# Changes to a nanobody designed against a blue copper domain protein

The target is a bacterial blue (type 1) copper domain-containing protein.

Target sequence: MASLTSIRGREVETKGSIPVKADKNEIAIADFSFSPKMFTVSPGATVTWINDDKVPHVISSADNQFQKSTLLQPEQSFSNTFAPGGTYSYFCSIHPRMTGKIIVK

Starting nanobody, numbered sequentially along the chain: QVKLEESGGGLVQAGGSLRLSCAASGSSLSGYTVGWFRQAPGKEREFVADIEPIGNARYYADSVKGRFTIYRDNYKNTVYLQMNSLKPEDTAVYYCNAFLLETLDNYWGQGTQVTVSS

Structure prediction before any mutation:
Amino acid sequence: MASLTSIRGREVETKGSIPVKADKNEIAIADFSFSPKMFTVSPGATVTWINDDKVPHVISSADNQFQKSTLLQPEQSFSNTFAPGGTYSYFCSIHPRMTGKIIVK
Amino acid sequence: QVKLEESGGGLVQAGGSLRLSCAASGSSLSGYTVGWFRQAPGKEREFVADIEPIGNARYYADSVKGRFTIYRDNYKNTVYLQMNSLKPEDTAVYYCNAFLLETLDNYWGQGTQVTVSS
């Protein structure tokens, strides 16, 4: 199921004594790149892209394995849930050189 | 609606050359970002090259840089991929992708097979 484009959510988890990264499946879009470019998740995980660039981007499946995002303006996010195991290659349709992979296993 | 048709694939010896064509019908490609992707058997589709609609900025995957050249001919409504110094690892189905930012329209061709024998 494709998710909606939204305004970038705040990271709400804070810790007083131990730095703990929230268990978020997030990919940053910055500097015309996806960080990380290869991201491994469990089946059924939801991955969220957050556009930290100052220009718009689009998340497109390279082989039509999941629904393309809307135009993702700066600070907006897009989410998709990946259930079947496999490798899901994607790119920015505006900048096809910007590529990434979701590995579901 | 845009229809994309790739052609120019075939069997070629290592070190040889091929020129792929991505011809469009239904609408002009002049406003489109056009890219080539390739997919070898059992592998994911991977980026090869793109050309932007204005300014003719061109980008290449590291594996093809210096050997492949992408260019467009708006009079023929066609984008080309000149592939020189071909290697067996270049063997794949090559797909053309066209994207128009104004409408978010995204089109894929059916692919053309390139086979490079050693």
């Amino acid at each position: 199921m494709a998710s909606l484009t939204s305004i970038r959510g705040r990271e709400v988890e804070t810790k007083g004594s131990i730095p703990v990264k929230a268990d978020k499946n997030e990919i940053a879009i910055a500097d015309f790149s996806f960080s990380p470019k290869m991201f491994t998740v469990s089946p059924g995980a939801t991955v969220t892209w957050i556009n930290d660039d100052k220009v718009p981007h689009v998340i497109s499946s390279a082989d039509n394995q999941f629904q393309k995002s809307t135009l993702l303006q700066p600070e907006q996010s897009f989410s998709n849930t990946f259930a079947p195991g496999g490798t899901y290659s994607y790119f920015c349709s505006i900048h096809p050189r910007m590529t990434g992979k979701i590995i579901v296993k | 609606q845009v229809k994309l048709e790739e052609s120019g694939g075939g069997l070629v010896q290592a070190g040889g050359s091929l020129r792929l064509s991505c011809a469009a019908s239904g609408s002009s490609l002049s406003g489109y970002t056009v890219g080539w992707f390739r997919q070898a058997p059992g592998k994911e589709r991977e980026f090869v090259a793109d050309i932007e609609p204005i300014g003719n900025a061109r980008y290449y995957a590291d594996s093809v840089k210096g050997r492949f050249t992408i260019y467009r001919d708006n009079y023929k409504n066609t984008v080309y991929l000149q592939m020189n110094s071909l290697k067996p690892e270049d063997t794949a189905v090559y797909y053309c992708n066209a994207f128009l930012l104004e409408t978010l329209d995204n089109y894929w061709g059916q692919g053309t097979q390139v086979t490079v024998s050693s």

All structures and effects are computed rather than measured, with each effect obtained by comparing predicted interfaces.

## D50N and N106K

Assuming the binder acquires D50N and N106K, the predicted complex is far less stable. In the starting design, D50 in CDR2 rests on target P96 and hydrogen bonds to the R97 backbone, while N106 in CDR3 grazes target S60, K68 and S93. The mutant has no reliable modelled pose. Both changes make the binder more positive near basic target residues, which may be unfavorable, but their effects cannot be separated.

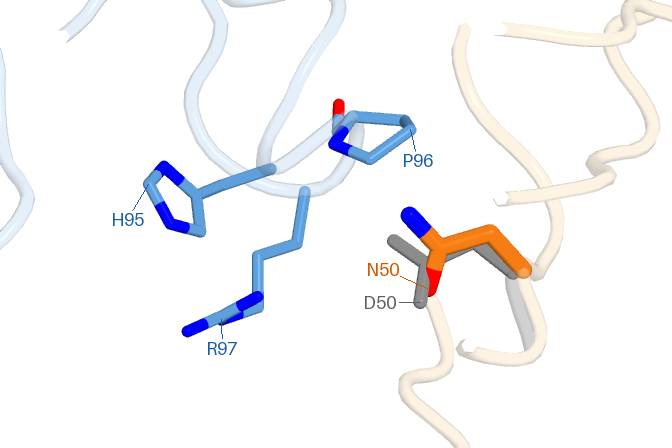
D50N overlaid on the earlier pose near H95, P96 and R97, with the old side chain gray, the new one orange and target residues blue. In every panel, a dashed line is a polar contact in that particular model; the text counts only contacts that most of the models share.

## Y59R and L104R

Once Y59R and L104R are introduced, the predicted interaction weakens sharply. Binder Y59 in CDR2 lies against target R97, and L104 in CDR3 against target L71. The mutant cannot be placed with confidence. Arginine may suit neither site, since it brings a like charge to R97 and a polar group to L71.

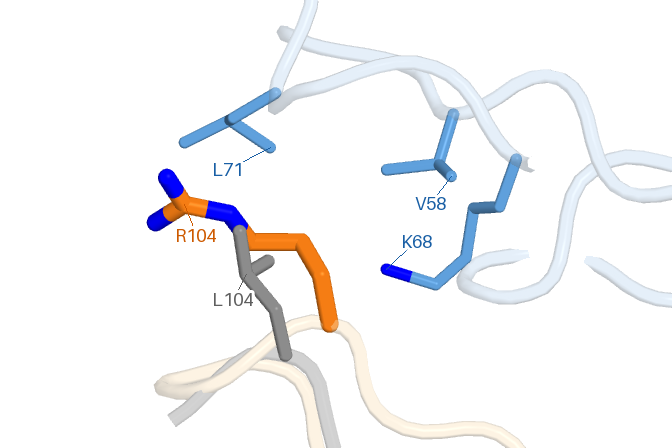
L104R overlaid on the earlier pose near target V58, K68 and L71.

## Y59N

The Y59N mutant is predicted to bind much more loosely than the working design, still the starting sequence. No dependable pose emerges. This single change suggests that the tyrosine matters, perhaps because its broad ring offers target R97 a surface that asparagine cannot.

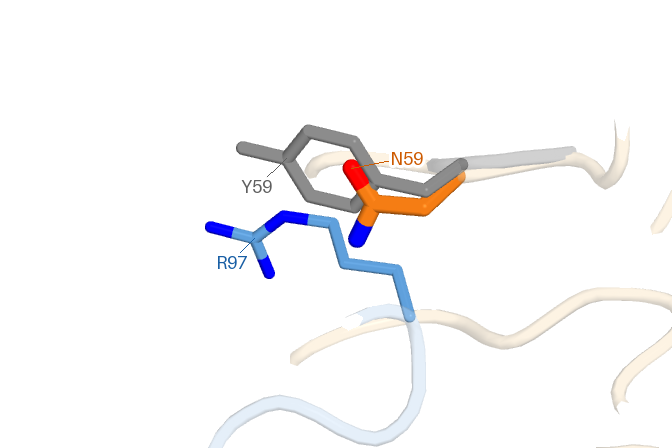
Y59N overlaid on the earlier pose beside target R97.

## Y59E and L101I

With Y59E and L101I, predicted binding goes down steeply and the pose becomes uncertain. Glutamate could in principle pair with target R97, but it removes the ring that lies against it. Isoleucine reshapes L101 in CDR3, which touches target L71 and I94. Either change could be responsible.

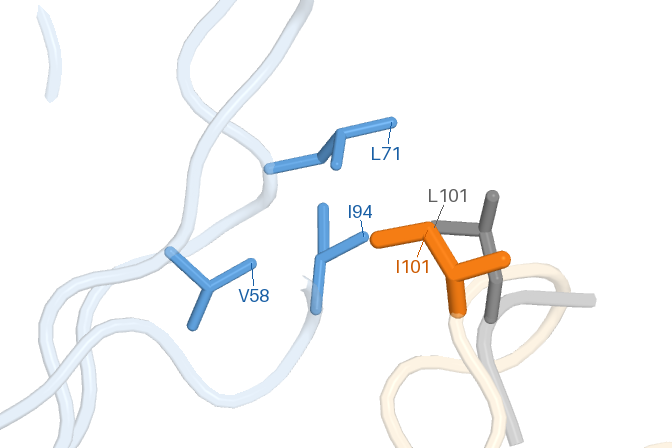
L101I overlaid on the earlier pose near target V58, L71 and I94.

## Y59F and L101F

The predicted consequence of Y59F and L101F is greatly weakened binding. Phenylalanine keeps a ring at binder position 59 but drops the hydroxyl, and at 101 it adds bulk beside target L71 and I94. The mutant has no trustworthy pose to distinguish these effects.

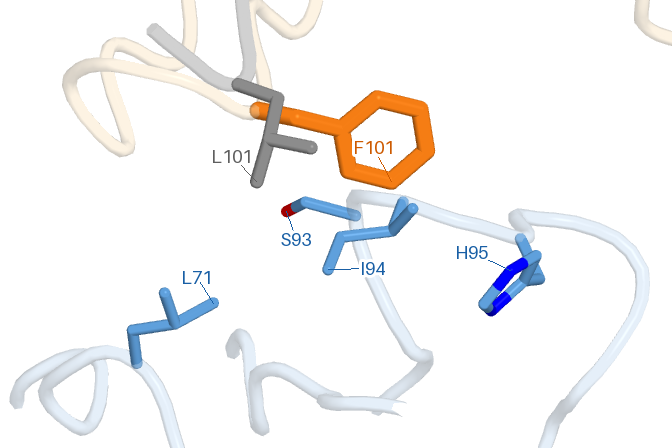
L101F overlaid on the earlier pose near target L71, S93, I94 and H95.

## L101F

L101F alone is expected to leave the binder holding the target far less tightly, again without a settled pose. A rigid ring may fit poorly where leucine meets target L71 and I94. This change could account for the preceding result, so the effect of Y59F remains open.

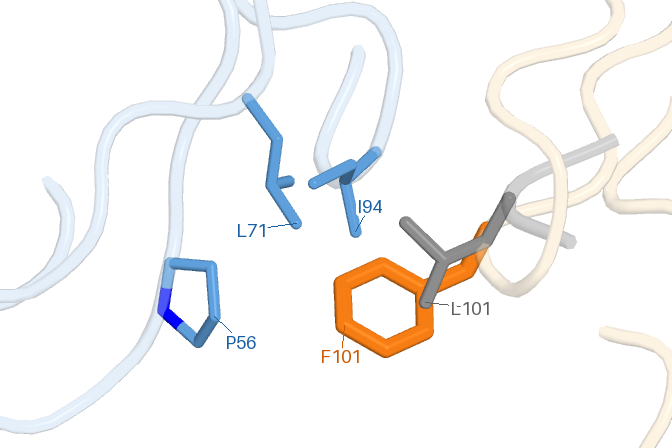
L101F with target P56, L71 and I94.

## F99H and L104W

If the binder takes on F99H and L104W, the modelled complex is much less stable and its arrangement uncertain. F99 in CDR3 normally covers target S93 and I94, and histidine is smaller and more polar. Tryptophan greatly enlarges the side chain facing target L71. Lost nonpolar contact and crowding are both plausible causes.

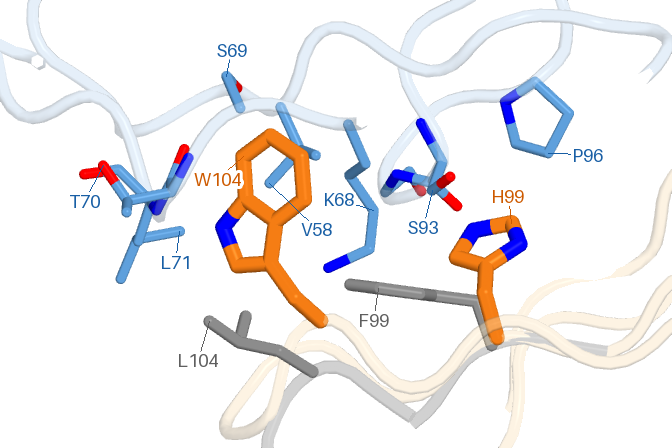
F99H and L104W overlaid on the earlier pose near target V58, K68 to L71, S93, I94 and P96.

## T33I and L104V

Once T33I and L104V are in place, the predicted interaction is far weaker, with no clear binding pose. T33 in CDR1 sits against target P96, and isoleucine trades its hydroxyl for nonpolar bulk. Valine shortens binder residue 104 and may not reach target L71. Neither effect is isolated.

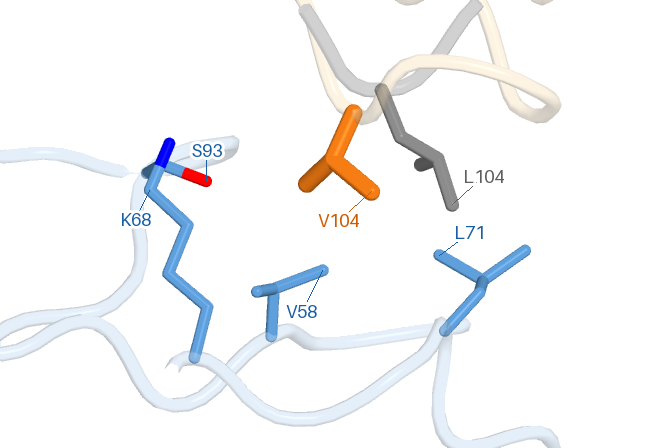
L104V with target V58, K68, L71 and S93.

## T33N

The T33N mutant is a tighter predicted binder than the working design. Asparagine, also small and polar, keeps the contact with target P96. Elsewhere, framework residue E44 gains contact with target S89, while binder D50 loses its hydrogen bond to the R97 backbone. These shifts do not clearly explain the gain. The mutant becomes the working design.

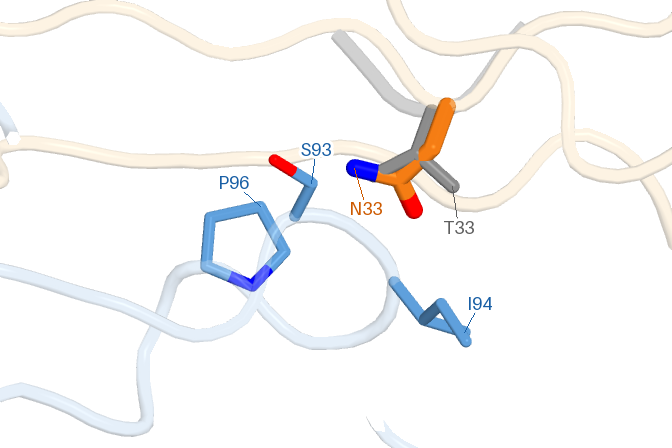
T33N with target S93, I94 and P96.

## N33K and Y59F

Making N33K and Y59F in this design sends predicted binding far down and leaves the pose unresolved. Lysine puts a long, charged side chain where binder N33 meets target P96, and phenylalanine removes the hydroxyl from the ring beside target R97. Either may contribute.

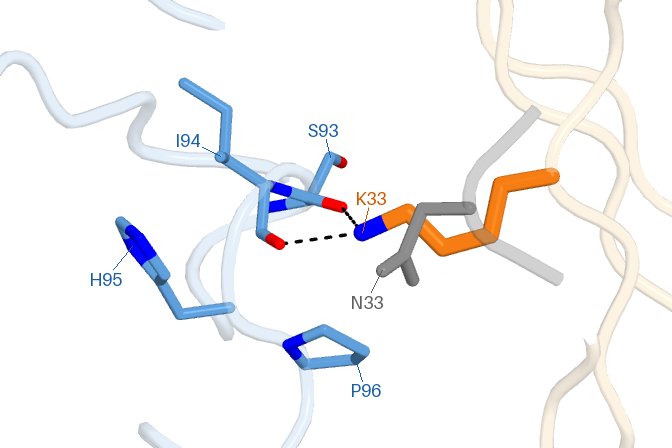
N33K with target S93, I94, H95 and P96.

## N106R

The computed consequence of N106R is severely weakened binding, with no reliable pose. Binder N106 only brushes target S60, K68 and S93, so there is little contact to lose. More likely, arginine introduces repulsion from K68 or crowding, which would also fit the earlier mutant containing N106K.

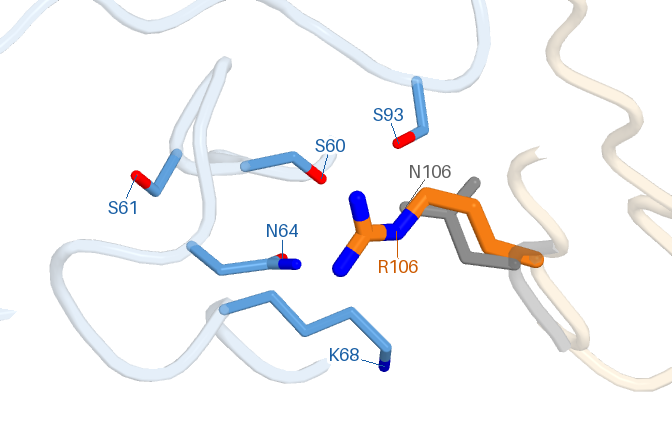
N106R with target S60, S61, N64, K68 and S93.

## L101T and L104V

L101T with L104V is expected to leave the binder attached much less tightly. In the working design, L101 touches target I94, while L104 touches target L71 and hydrogen bonds through its backbone to K68. The mutant cannot be positioned reliably. Shortening both side chains and making one polar may erode this hydrophobic contact.

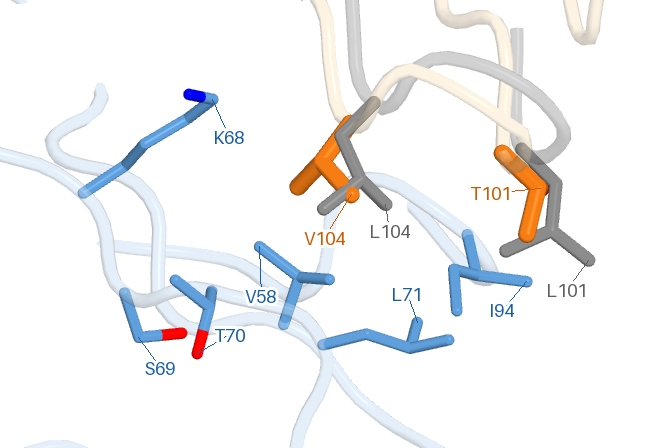
L104V and L101T with target V58, K68 to L71 and I94.

## L101V and N106E

Assuming the binder acquires L101V and N106E, the predicted complex is more stable. Valine retains leucine's contact with target I94. Glutamate turns the glancing contacts of N106 into a salt bridge with target K68 and a hydrogen bond to S93. These new bonds are a plausible source of the gain, although neither change is tested alone. Both enter the working design.

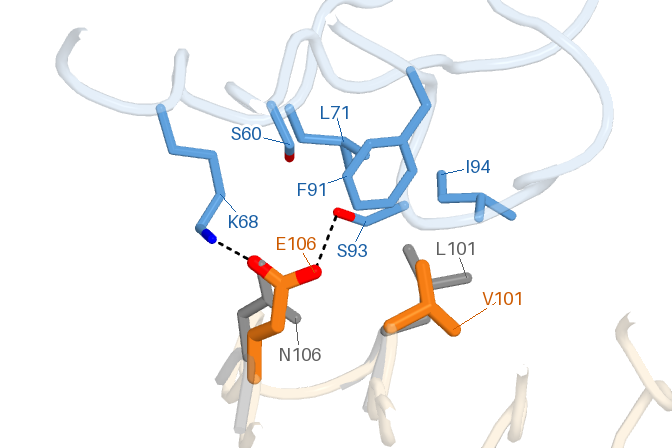
N106E and L101V with target S60, K68, L71, F91, S93 and I94.

## N33T and R58K

Once N33T and R58K are introduced, the predicted interaction strengthens. The restored threonine still touches target P96 and now hydrogen bonds to the I94 backbone. Binder D50 regains its bond to the R97 backbone, while E44 loses contact with target S89. Residue 58 in CDR2 has no steady target contact as either arginine or lysine.

Because the opposite change, T33N, was favorable earlier, the preference at 33 may depend on the surrounding sequence, or R58K may act indirectly. Both changes are carried forward.

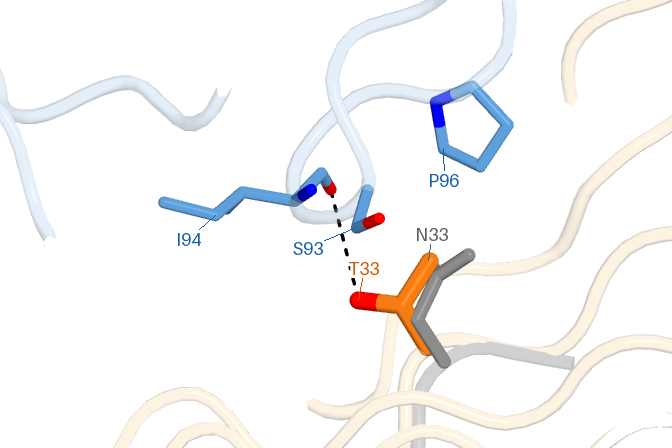
N33T with target S93, I94 and P96.

## Y59F and F99W

The mutant carrying Y59F and F99W is a far looser predicted binder than the working design, and its pose is uncertain. Both positions remain aromatic, but the ring beside target R97 loses its hydroxyl and the one over target S93 and I94 grows. Aromatic character alone therefore appears insufficient at one or both sites.

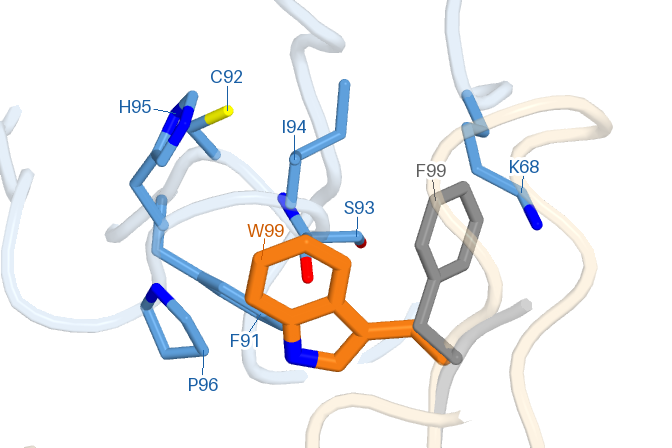
F99W overlaid on the earlier pose near target K68 and F91 to P96.

## E106Q

With E106Q, predicted binding stays about the same. Glutamine loses the salt bridge with target K68 but keeps the hydrogen bond to S93. Binder N97 in CDR3 gains contact with target F91, and framework W108 with target A62. The salt bridge thus seems dispensable, either because the S93 bond matters more or because the new contacts compensate. The working design keeps E106.

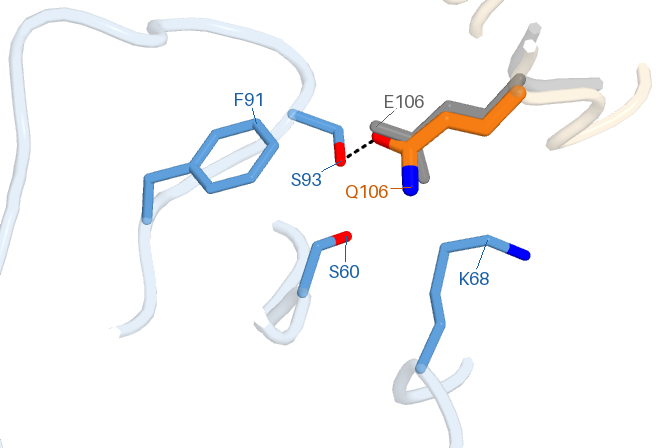
E106Q with target S60, K68, F91 and S93.

## The resulting design

The best design carries R58K, L101V and N106E, with position 33 back at threonine. It is predicted to bind far better than the starting nanobody, through a confidently modelled interface.

Final sequence: QVKLEESGGGLVQAGGSLRLSCAASGSSLSGYTVGWFRQAPGKEREFVADIEPIGNAKYYADSVKGRFTIYRDNYKNTVYLQMNSLKPEDTAVYYCNAFLVETLDEYWGQGTQVTVSS

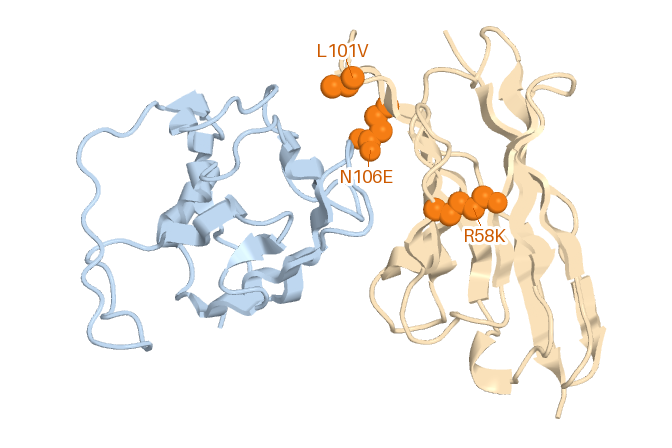
The final complex, with the target pale blue, the binder pale orange and side chains that differ from the start as orange spheres.

## What the predictions favor against this target

The interface centers on the target loop from S93 to R97. The predictions favor phenylalanine at binder position 99 over S93 and I94, valine or leucine at 101 against I94, and leucine at 104 against L71. Position 33 accommodates a small polar residue, threonine or asparagine, beside P96. Target R97 is met by the ring of Y59, a salt bridge from E52 and a hydrogen bond from D50 to its backbone. At 106, glutamate or glutamine supplies a hydrogen bond to S93, and the negative charge appears optional.

The framework also contributes, although these positions were never varied. Binder F37, F47 and W108 together cover target F91, P96 and R97, while binder E44 and R45 form salt bridges with target K101 and D63, respectively.

The clearest changes to avoid are Y59N, L101F and N106R, each of which causes a large predicted loss alone. Every other replacement of Y59, and every replacement of D50, F99 or L104, also fares poorly, but only in pairs, so the case for retaining D50, F99 and L104 is less direct.